Side-chain substitutions in a minibinder against an RHS repeat protein

The target was an RHS repeat domain-containing protein from Escherichia coli.

Target sequence, possibly a single domain: HTDSGEQYRLAWNLAARRLCVTDGLGRTRYHQWDAQNQVTAYRDEAGQVMTFRWSDEERLLLGITDAQGGRWRYVYDRQGHITETHDPMGRVSQTQWHPVWHEPETEVDAGGNSWRCEYDERGNLLAV

Starting binder sequence: RRRMLASILILFRLAYRTGRIDEETLRKAKRALEEAEDLSDEDYYMVIDRALRYIDENIPPFR

Computed backbone of the complex, before any changes:
Amino acid sequence: HTDSGEQYRLAWNLAARRLCVTDGLGRTRYHQWDAQNQVTAYRDEAGQVMTFRWSDEERLLLGITDAQGGRWRYVYDRQGHITETHDPMGRVSQTQWHPVWHEPETEVDAGGNSWRCEYDERGNLLAV
Amino acid sequence: RRRMLASILILFRLAYRTGRIDEETLRKAKRALEEAEDLSDEDYYMVIDRALRYIDENIPPFR
Repeated sequence: HTDSGEQYRLAWNLAARRLCVTDGLGRTRYHQWDAQNQVTAYRDEAGQVMTFRWSDEERLLLGITDAQGGRWRYVYDRQGHITETHDPMGRVSQTQWHPVWHEPETEVDAGGNSWRCEYDERGNLLAV
Repeated sequence: RRRMLASILILFRLAYRTGRIDEETLRKAKRALEEAEDLSDEDYYMVIDRALRYIDENIPPFR
């Protein structure tokens, strides 16, 4: 008979903060988290690993490293809104946040192209 | 449990902000992650695995 669960096995170790999922083909996926229970690593069936870096106290994602070693980095304002995104090549995009709706207002991409998001009186996006 | 689920939701919100997923997908992910807090340990970890697998396979900014 067929189970919607797909013939897989779970093994977790809370002291090591790790989860291993083994599928019906014997392939594994791994998850790791930190002492604050934030995901820090995911390894797919091909052995490709993503890692995630977090601030110690603010629950902010500081960066992602992909399986090729590419690094994304994120900068935040005091309210926790992302103001800059840095791609693996060092290109930077910037975001200015709407003071009322706390939504993106102005975006500048890594090439220097900019656009502005307009909102109606209800906070709905009108134009980009 | 809340911190783990919240960290994964942050990844989905980033994907939405960068245009990689639409609002409906984000809303569904948020609901599924919120509901996972009350699941059995096995079901909870399966939600975690499915969410991260989805991010890795379907949202290139995180690879």

All structures and effects on binding described here were predicted by computation, not measured.

The first candidate carried p.Met4Leu + p.Leu52His, and its predicted affinity fell below that of the starting design, which remained the reference (the best design so far). Binder Leu4 kept methionine's contacts with target Trp33 and Val39, while binder His52 lay, as leucine had, against target His31, Val39, Tyr42 and Phe52. A polar ring may have suited that largely hydrophobic patch poorly, but neither substitution was tested alone.

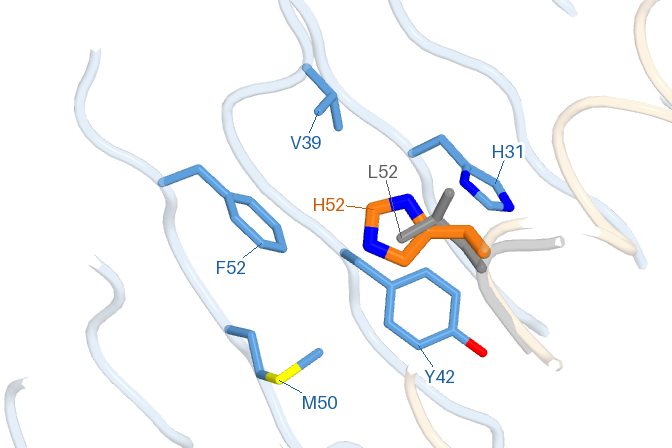
Close-up of p.Leu52His, with the old side chain gray, the new one orange, and target His31, Val39, Tyr42, Met50 and Phe52 blue. Each close-up shows one of several predicted models, with close polar atoms joined by dashes; only those that persist from model to model count as bonds in the text.

With p.Met4Thr, predicted affinity fell. Met4, in the binder's first helix, had rested on target Trp33 and Val39 and shared a backbone hydrogen bond with target Asn37. The candidate could not be placed reliably, but short, β-branched threonine plausibly covered that surface less well.

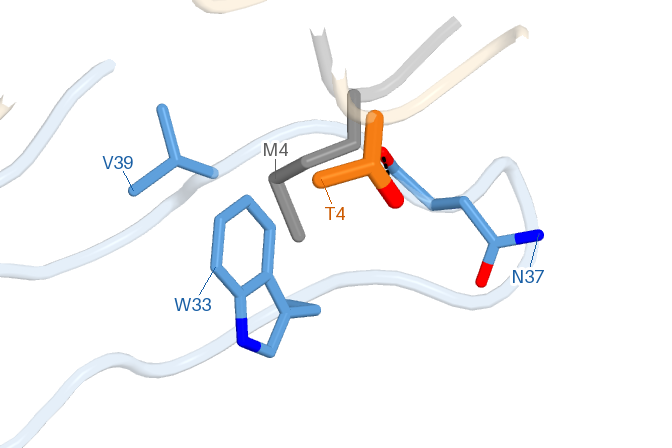
Substitution p.Met4Thr beside target Trp33, Asn37 and Val39.

The pair p.Asp49Gln + p.Phe62Leu brought a large fall in predicted affinity. Asp49, in the binder's third helix, had formed a salt bridge with target Arg29 and a hydrogen bond with target His31, while binder Phe62 had touched target Ile64. No dependable binding mode emerged, and losing either the negative charge or the aromatic ring could have been responsible.

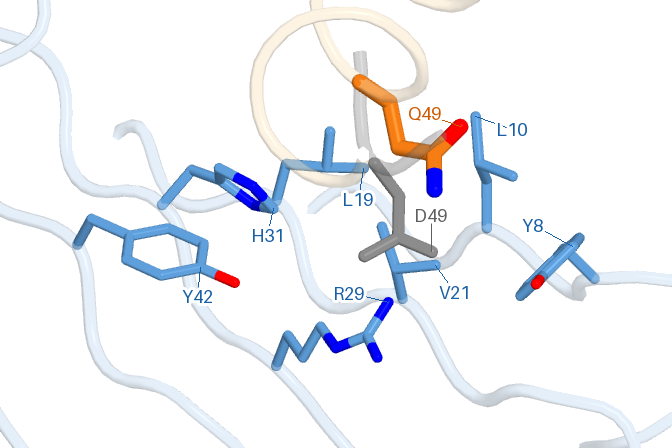
Substitution p.Asp49Gln among target residues including Val21, Arg29 and His31.

For p.Ser7Glu + p.Tyr45Phe, predicted affinity fell steeply. Binder Ser7 had sat against target Gln38 and Trp54, hydrogen bonding to the backbone of Val39, and binder Tyr45 had lain on target Trp12 and Leu19. The new complex was uncertain. Glutamate may have been too large for the serine site, though loss of the tyrosine hydroxyl could also have mattered.

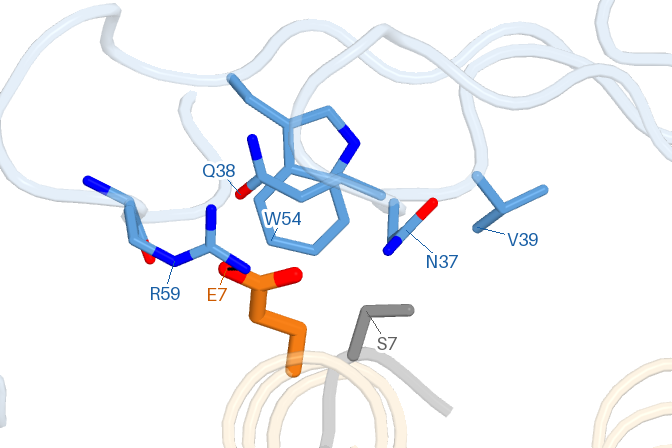
Substitution p.Ser7Glu near target Gln38, Val39 and Trp54.

After p.Arg3Ala, predicted affinity was essentially unchanged, and the reference stayed. Binder Arg3 had touched target Gln36 and Arg59, which alanine only grazed. Relief of repulsion between the arginines may have offset the lost packing, or the position may have contributed little.

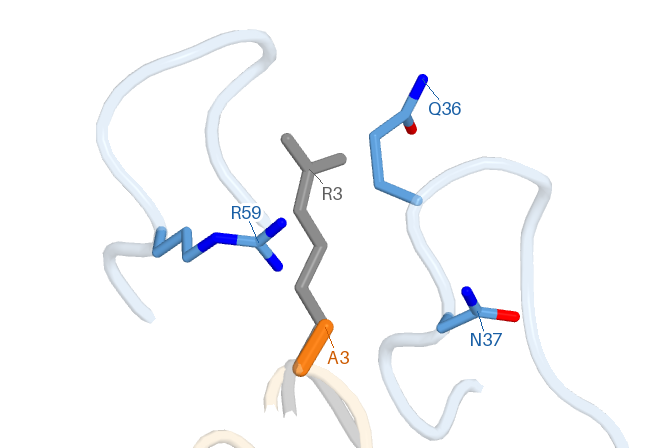
Substitution p.Arg3Ala with target Gln36, Asn37 and Arg59.

With p.Ile55Tyr + p.Ile59Trp, predicted affinity rose, and this candidate became the reference. Neither binder isoleucine had made a lasting contact. Now Tyr55, in the third helix, reached target Met50, and Trp59, in the following loop, lay against target Met50, Ile64, Asp66 and Trp72. The larger rings probably buried more hydrophobic surface, although their separate contributions were unknown.

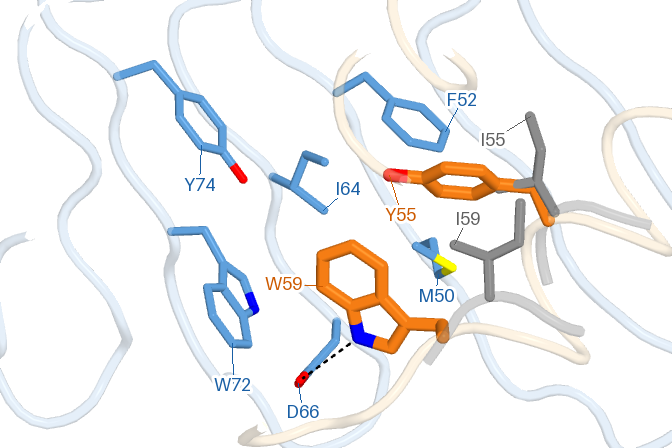
Substitutions p.Ile55Tyr + p.Ile59Trp with target Met50, Phe52, Ile64, Asp66, Trp72 and Tyr74.

Combining p.Leu14Tyr + p.Leu52Phe made predicted affinity fall sharply. Binder Leu14 had met target Tyr74, and binder Leu52 had fitted against target His31, Val39 and Tyr42. Enlarging side chains that already touched the target may have crowded the interface, but there was no trustworthy structure to show where.

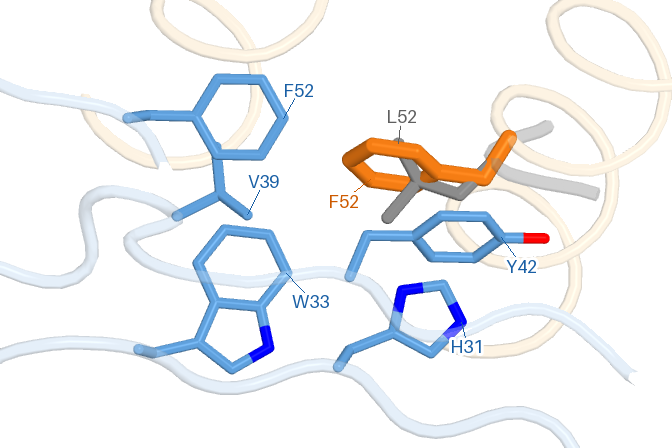
Substitution p.Leu52Phe amid target His31, Trp33, Val39, Tyr42 and Phe52.

The substitution p.Asp56Met led to a fall in predicted affinity. Binder Asp56 had contacted target Tyr42 and Met50, close to the like charge of target Asp44. Methionine removed that repulsion and also reached target Gln48 and Val49, but binder Asp41 and Arg53 lost their packing on target Trp12 and Arg29, respectively. Other contacts formed, so the cause was unclear; a nonpolar group may have been a poor neighbour for the target's carboxylate.

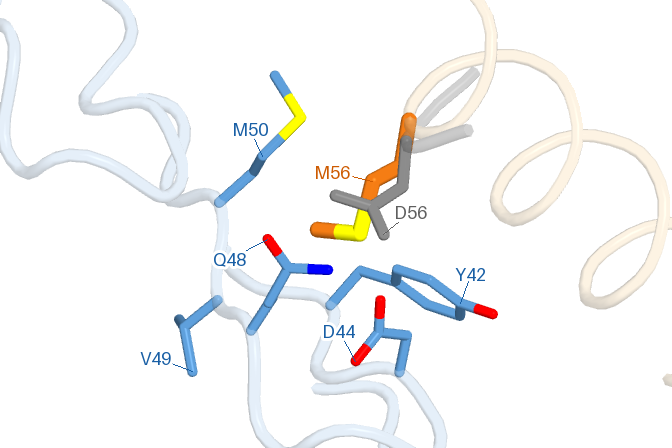
Substitution p.Asp56Met beside target Tyr42, Asp44, Gln48, Val49 and Met50.

With p.Pro60Glu, predicted affinity rose, and the substitution was carried forward. Both proline and glutamate in this binder loop only brushed target Trp72. Elsewhere, binder Arg17 gained packing on target Ile82 and a hydrogen bond to its backbone. The benefit was therefore probably indirect, perhaps through the loop's flexibility or charge.

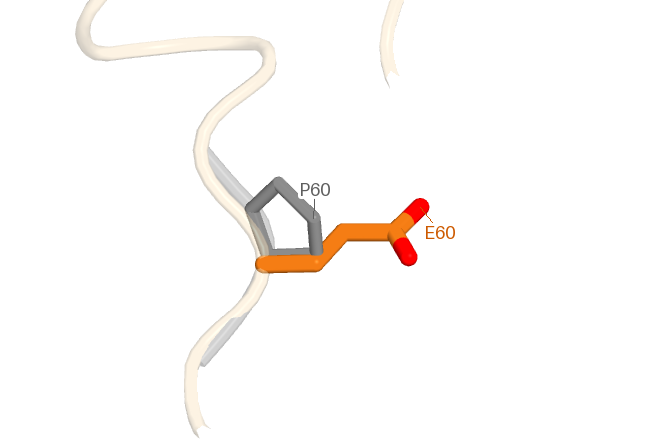
Substitution p.Pro60Glu, with no target residue near enough to draw.

The candidate bearing p.Ile48Ala rose in predicted affinity and became the reference. Binder position 48, in the third helix, hardly touched target His31 before or after. The first helix's contacts shifted, however: binder Met4 gained target Trp12 while losing Val39 and the backbone bond to Asn37, and binder Ile8 reached target Trp33. A smaller side chain may have let the helices settle differently.

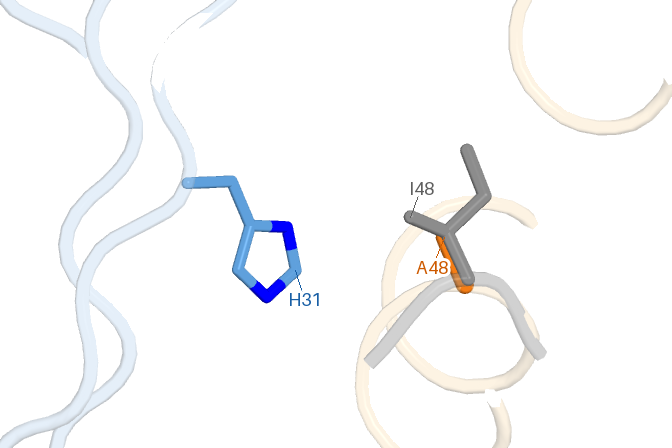
Substitution p.Ile48Ala next to target His31.

When p.Met4Arg was introduced, predicted affinity fell a long way. Binder Met4 had packed against target Trp12, Trp33 and Asn37, whereas arginine made only marginal contact with Asn37. Together with the threonine result, this suggested that the site preferred a sizeable nonpolar side chain.

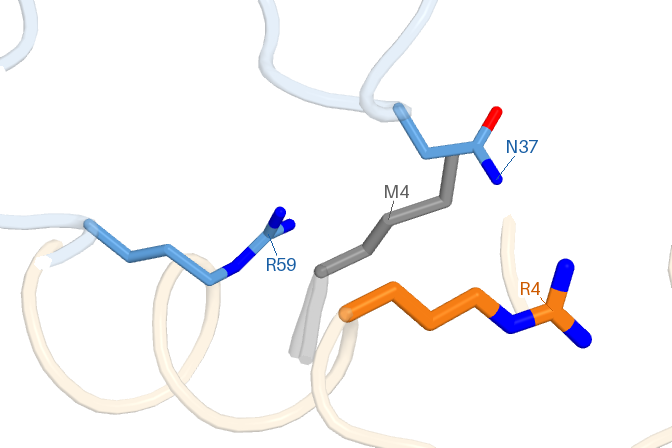
Substitution p.Met4Arg near target Asn37 and Arg59, with the old binder laid onto the new pose.

The single substitution p.Ser7Leu caused a steep fall in predicted affinity. The binder's placement became uncertain. Leucine lacks the hydroxyl that let serine bond to the backbone of target Val39, and its bulk probably fitted poorly beside target Gln38 and Trp54.

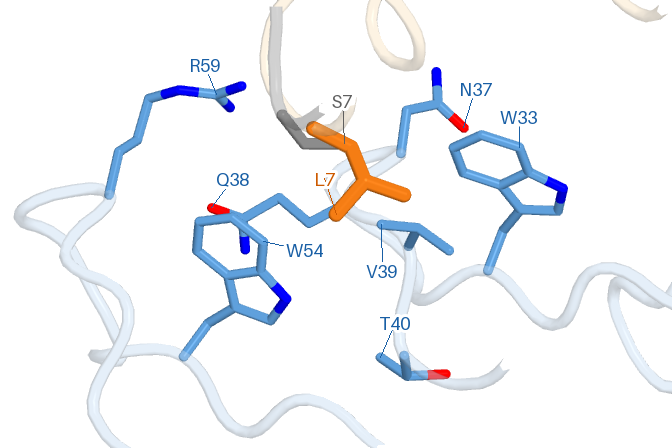
Substitution p.Ser7Leu near target Gln38, Val39 and Trp54, with the candidate laid onto the earlier design's pose.

With p.Leu11Tyr, predicted affinity fell markedly. Leu11, in the binder's first helix, had nestled against target Phe52, Trp54 and Leu61. No reliable arrangement was found for tyrosine, whose rigid ring and polar tip may both have been hard to accommodate in that hydrophobic cluster.

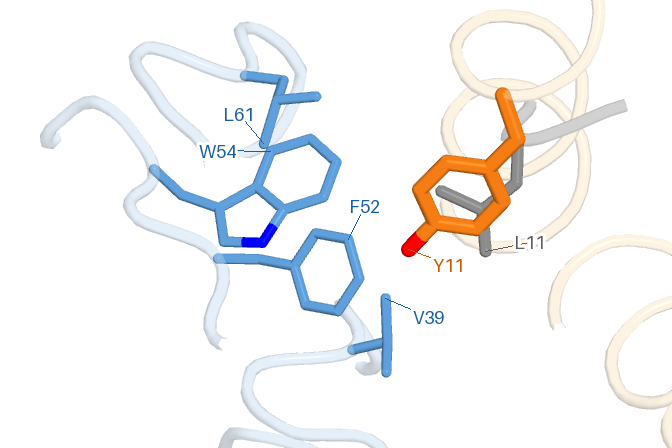
Substitution p.Leu11Tyr among target Val39, Phe52, Trp54 and Leu61.

For p.Arg20Val, the fall in predicted affinity was large. Arg20, in a binder loop, had only skimmed target Trp72, and valine made no persistent contact, while binder Pro61 came to rest on that tryptophan. These contacts did not explain the result.

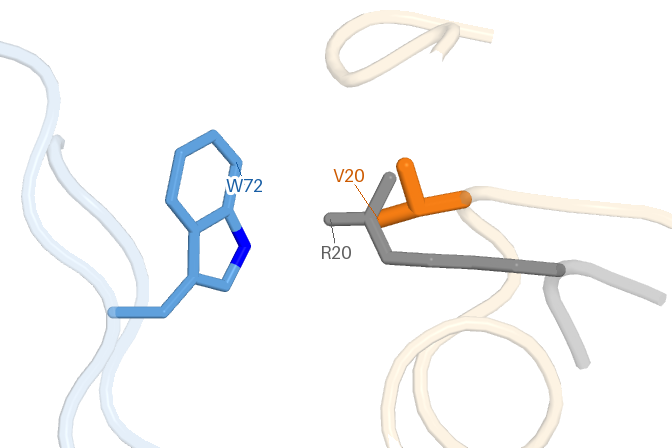
Substitution p.Arg20Val beside target Trp72.

The combination p.Met4Leu + p.Asp56His produced a rise in predicted affinity and became the reference. Binder Leu4 gave up target Trp12 but recovered Val39 and the backbone bond to Asn37. Binder His56 kept target Tyr42 and Met50, added Gln48 and hydrogen bonded to Asp44. Replacing a repelling charge with a hydrogen-bond partner might explain why this candidate fared better than the one with Met56. Still, neither substitution was isolated, and Leu4 had also appeared in a losing pair.

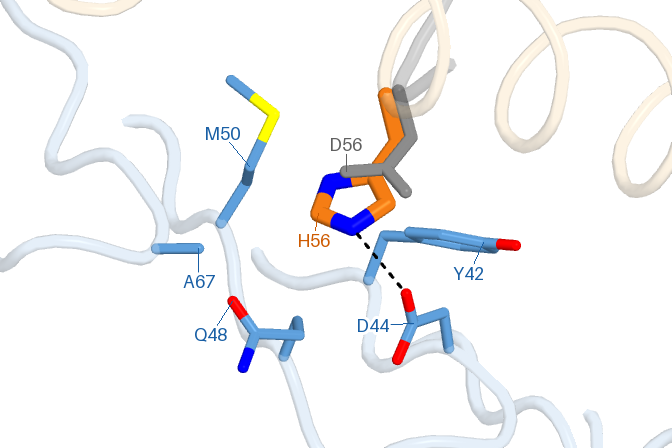
Substitution p.Asp56His with target Tyr42, Asp44, Gln48 and Met50.

After p.Ser7Arg + p.Tyr55Phe, predicted affinity fell. Binder Arg7 bonded to the backbone of target Gln36 instead of Val39 and approached the like charge of target Arg59, while binder Leu4 lost its hold on target Asn37 and Val39. Binder Phe55 retained target Met50 and Phe52 and added Ile64. The contacts pointed to position 7 as the likelier cause, without proving it.

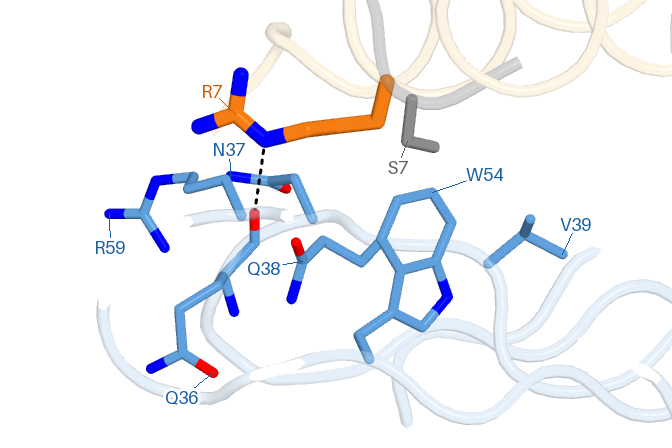
Substitution p.Ser7Arg near target Gln36, Asn37, Gln38 and Arg59.

With p.Tyr45Glu, predicted affinity fell far below the reference. Binder Tyr45 had spanned target Trp12, Leu19 and Trp33, of which glutamate kept only Trp12. The salt bridge from binder Arg53 to target Glu45 also disappeared. A carboxylate was presumably a poor replacement for a ring on this nonpolar surface.

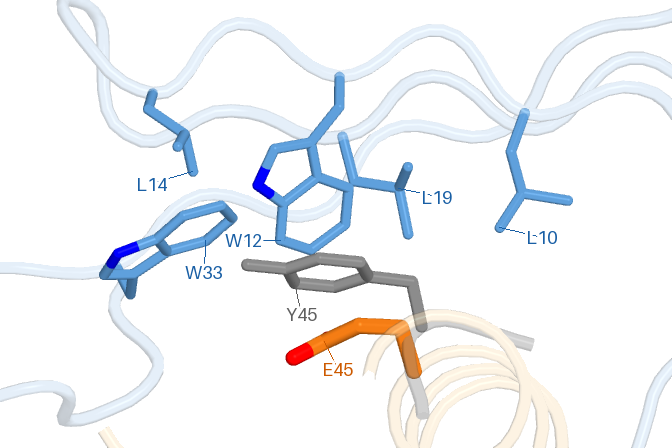
Substitution p.Tyr45Glu beside target Trp12, Leu19 and Trp33.

The pair p.Arg2Glu + p.Thr18Gln gave a fall in predicted affinity. Binder position 2 had no stable contact in either form, and position 18 stayed at the fringe near target Thr85. Binder Leu11 lost target Val39 and binder Arg17 lost target Pro104, but neither substitution clearly accounted for this.

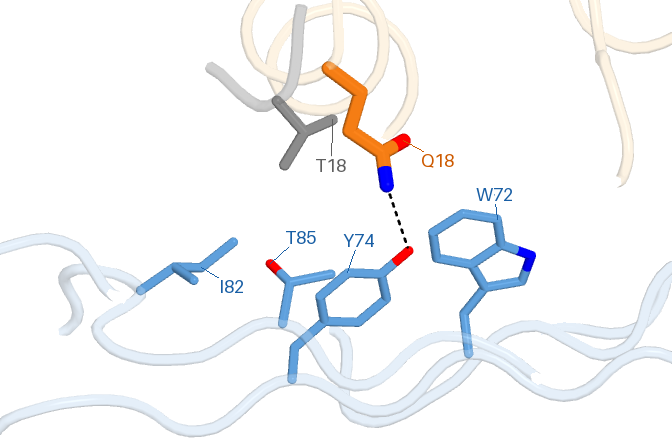
Substitution p.Thr18Gln with target Trp72, Tyr74, Ile82 and Thr85.

Following p.Ala51Val, predicted affinity fell. Neither residue at this position in the binder's third helix engaged the target consistently, though binder Arg17 lost its packing on target Ile82. Valine's bulk or weaker helix preference may have disturbed the binder itself.

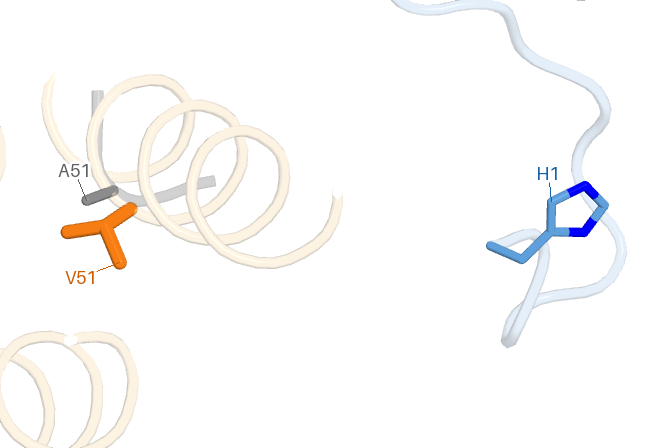
Substitution p.Ala51Val with target His1.

The best design overall carried p.Met4Leu + p.Ile48Ala + p.Ile55Tyr + p.Asp56His + p.Ile59Trp + p.Pro60Glu. Its predicted affinity had risen far above that of the start, and its interface was modelled with confidence.

Final binder sequence: RRRLLASILILFRLAYRTGRIDEETLRKAKRALEEAEDLSDEDYYMVADRALRYYHENWEPFR

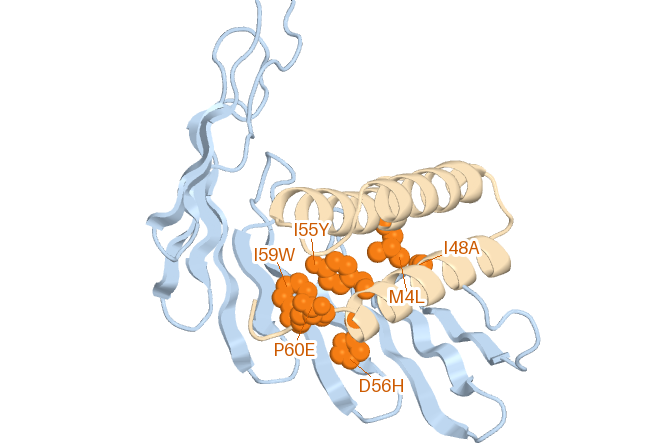
The whole final complex, with the target pale blue, the binder pale orange, and side chains that differ from the start as orange spheres.

The predictions favored a binder that covered the hydrophobic face of the target's strands with two helices and a loop. In the binder's first helix, that meant leucine or methionine at position 4, a small serine at 7 bonding to the target backbone, and leucines at 11 and 14. In its third helix, the favored design had an aromatic ring at 45, a small residue at 48, aspartate at 49 facing target Arg29, leucine at 52 and a hydrogen-bond partner for target Asp44 at 56. Large aromatics at binder positions 55 and 59 together extended coverage over target Met50, Ile64 and Trp72, and glutamate was preferred to proline at binder position 60.

The predictions disfavored threonine or arginine at binder position 4, bulk at 7, tyrosine at 11, glutamate at 45 and methionine at 56. Evidence against changing binder positions 14, 49 and 52 came only from paired substitutions. Valine at 20 or 51 was also disfavored, so even binder positions with little target contact could not be assumed free to vary.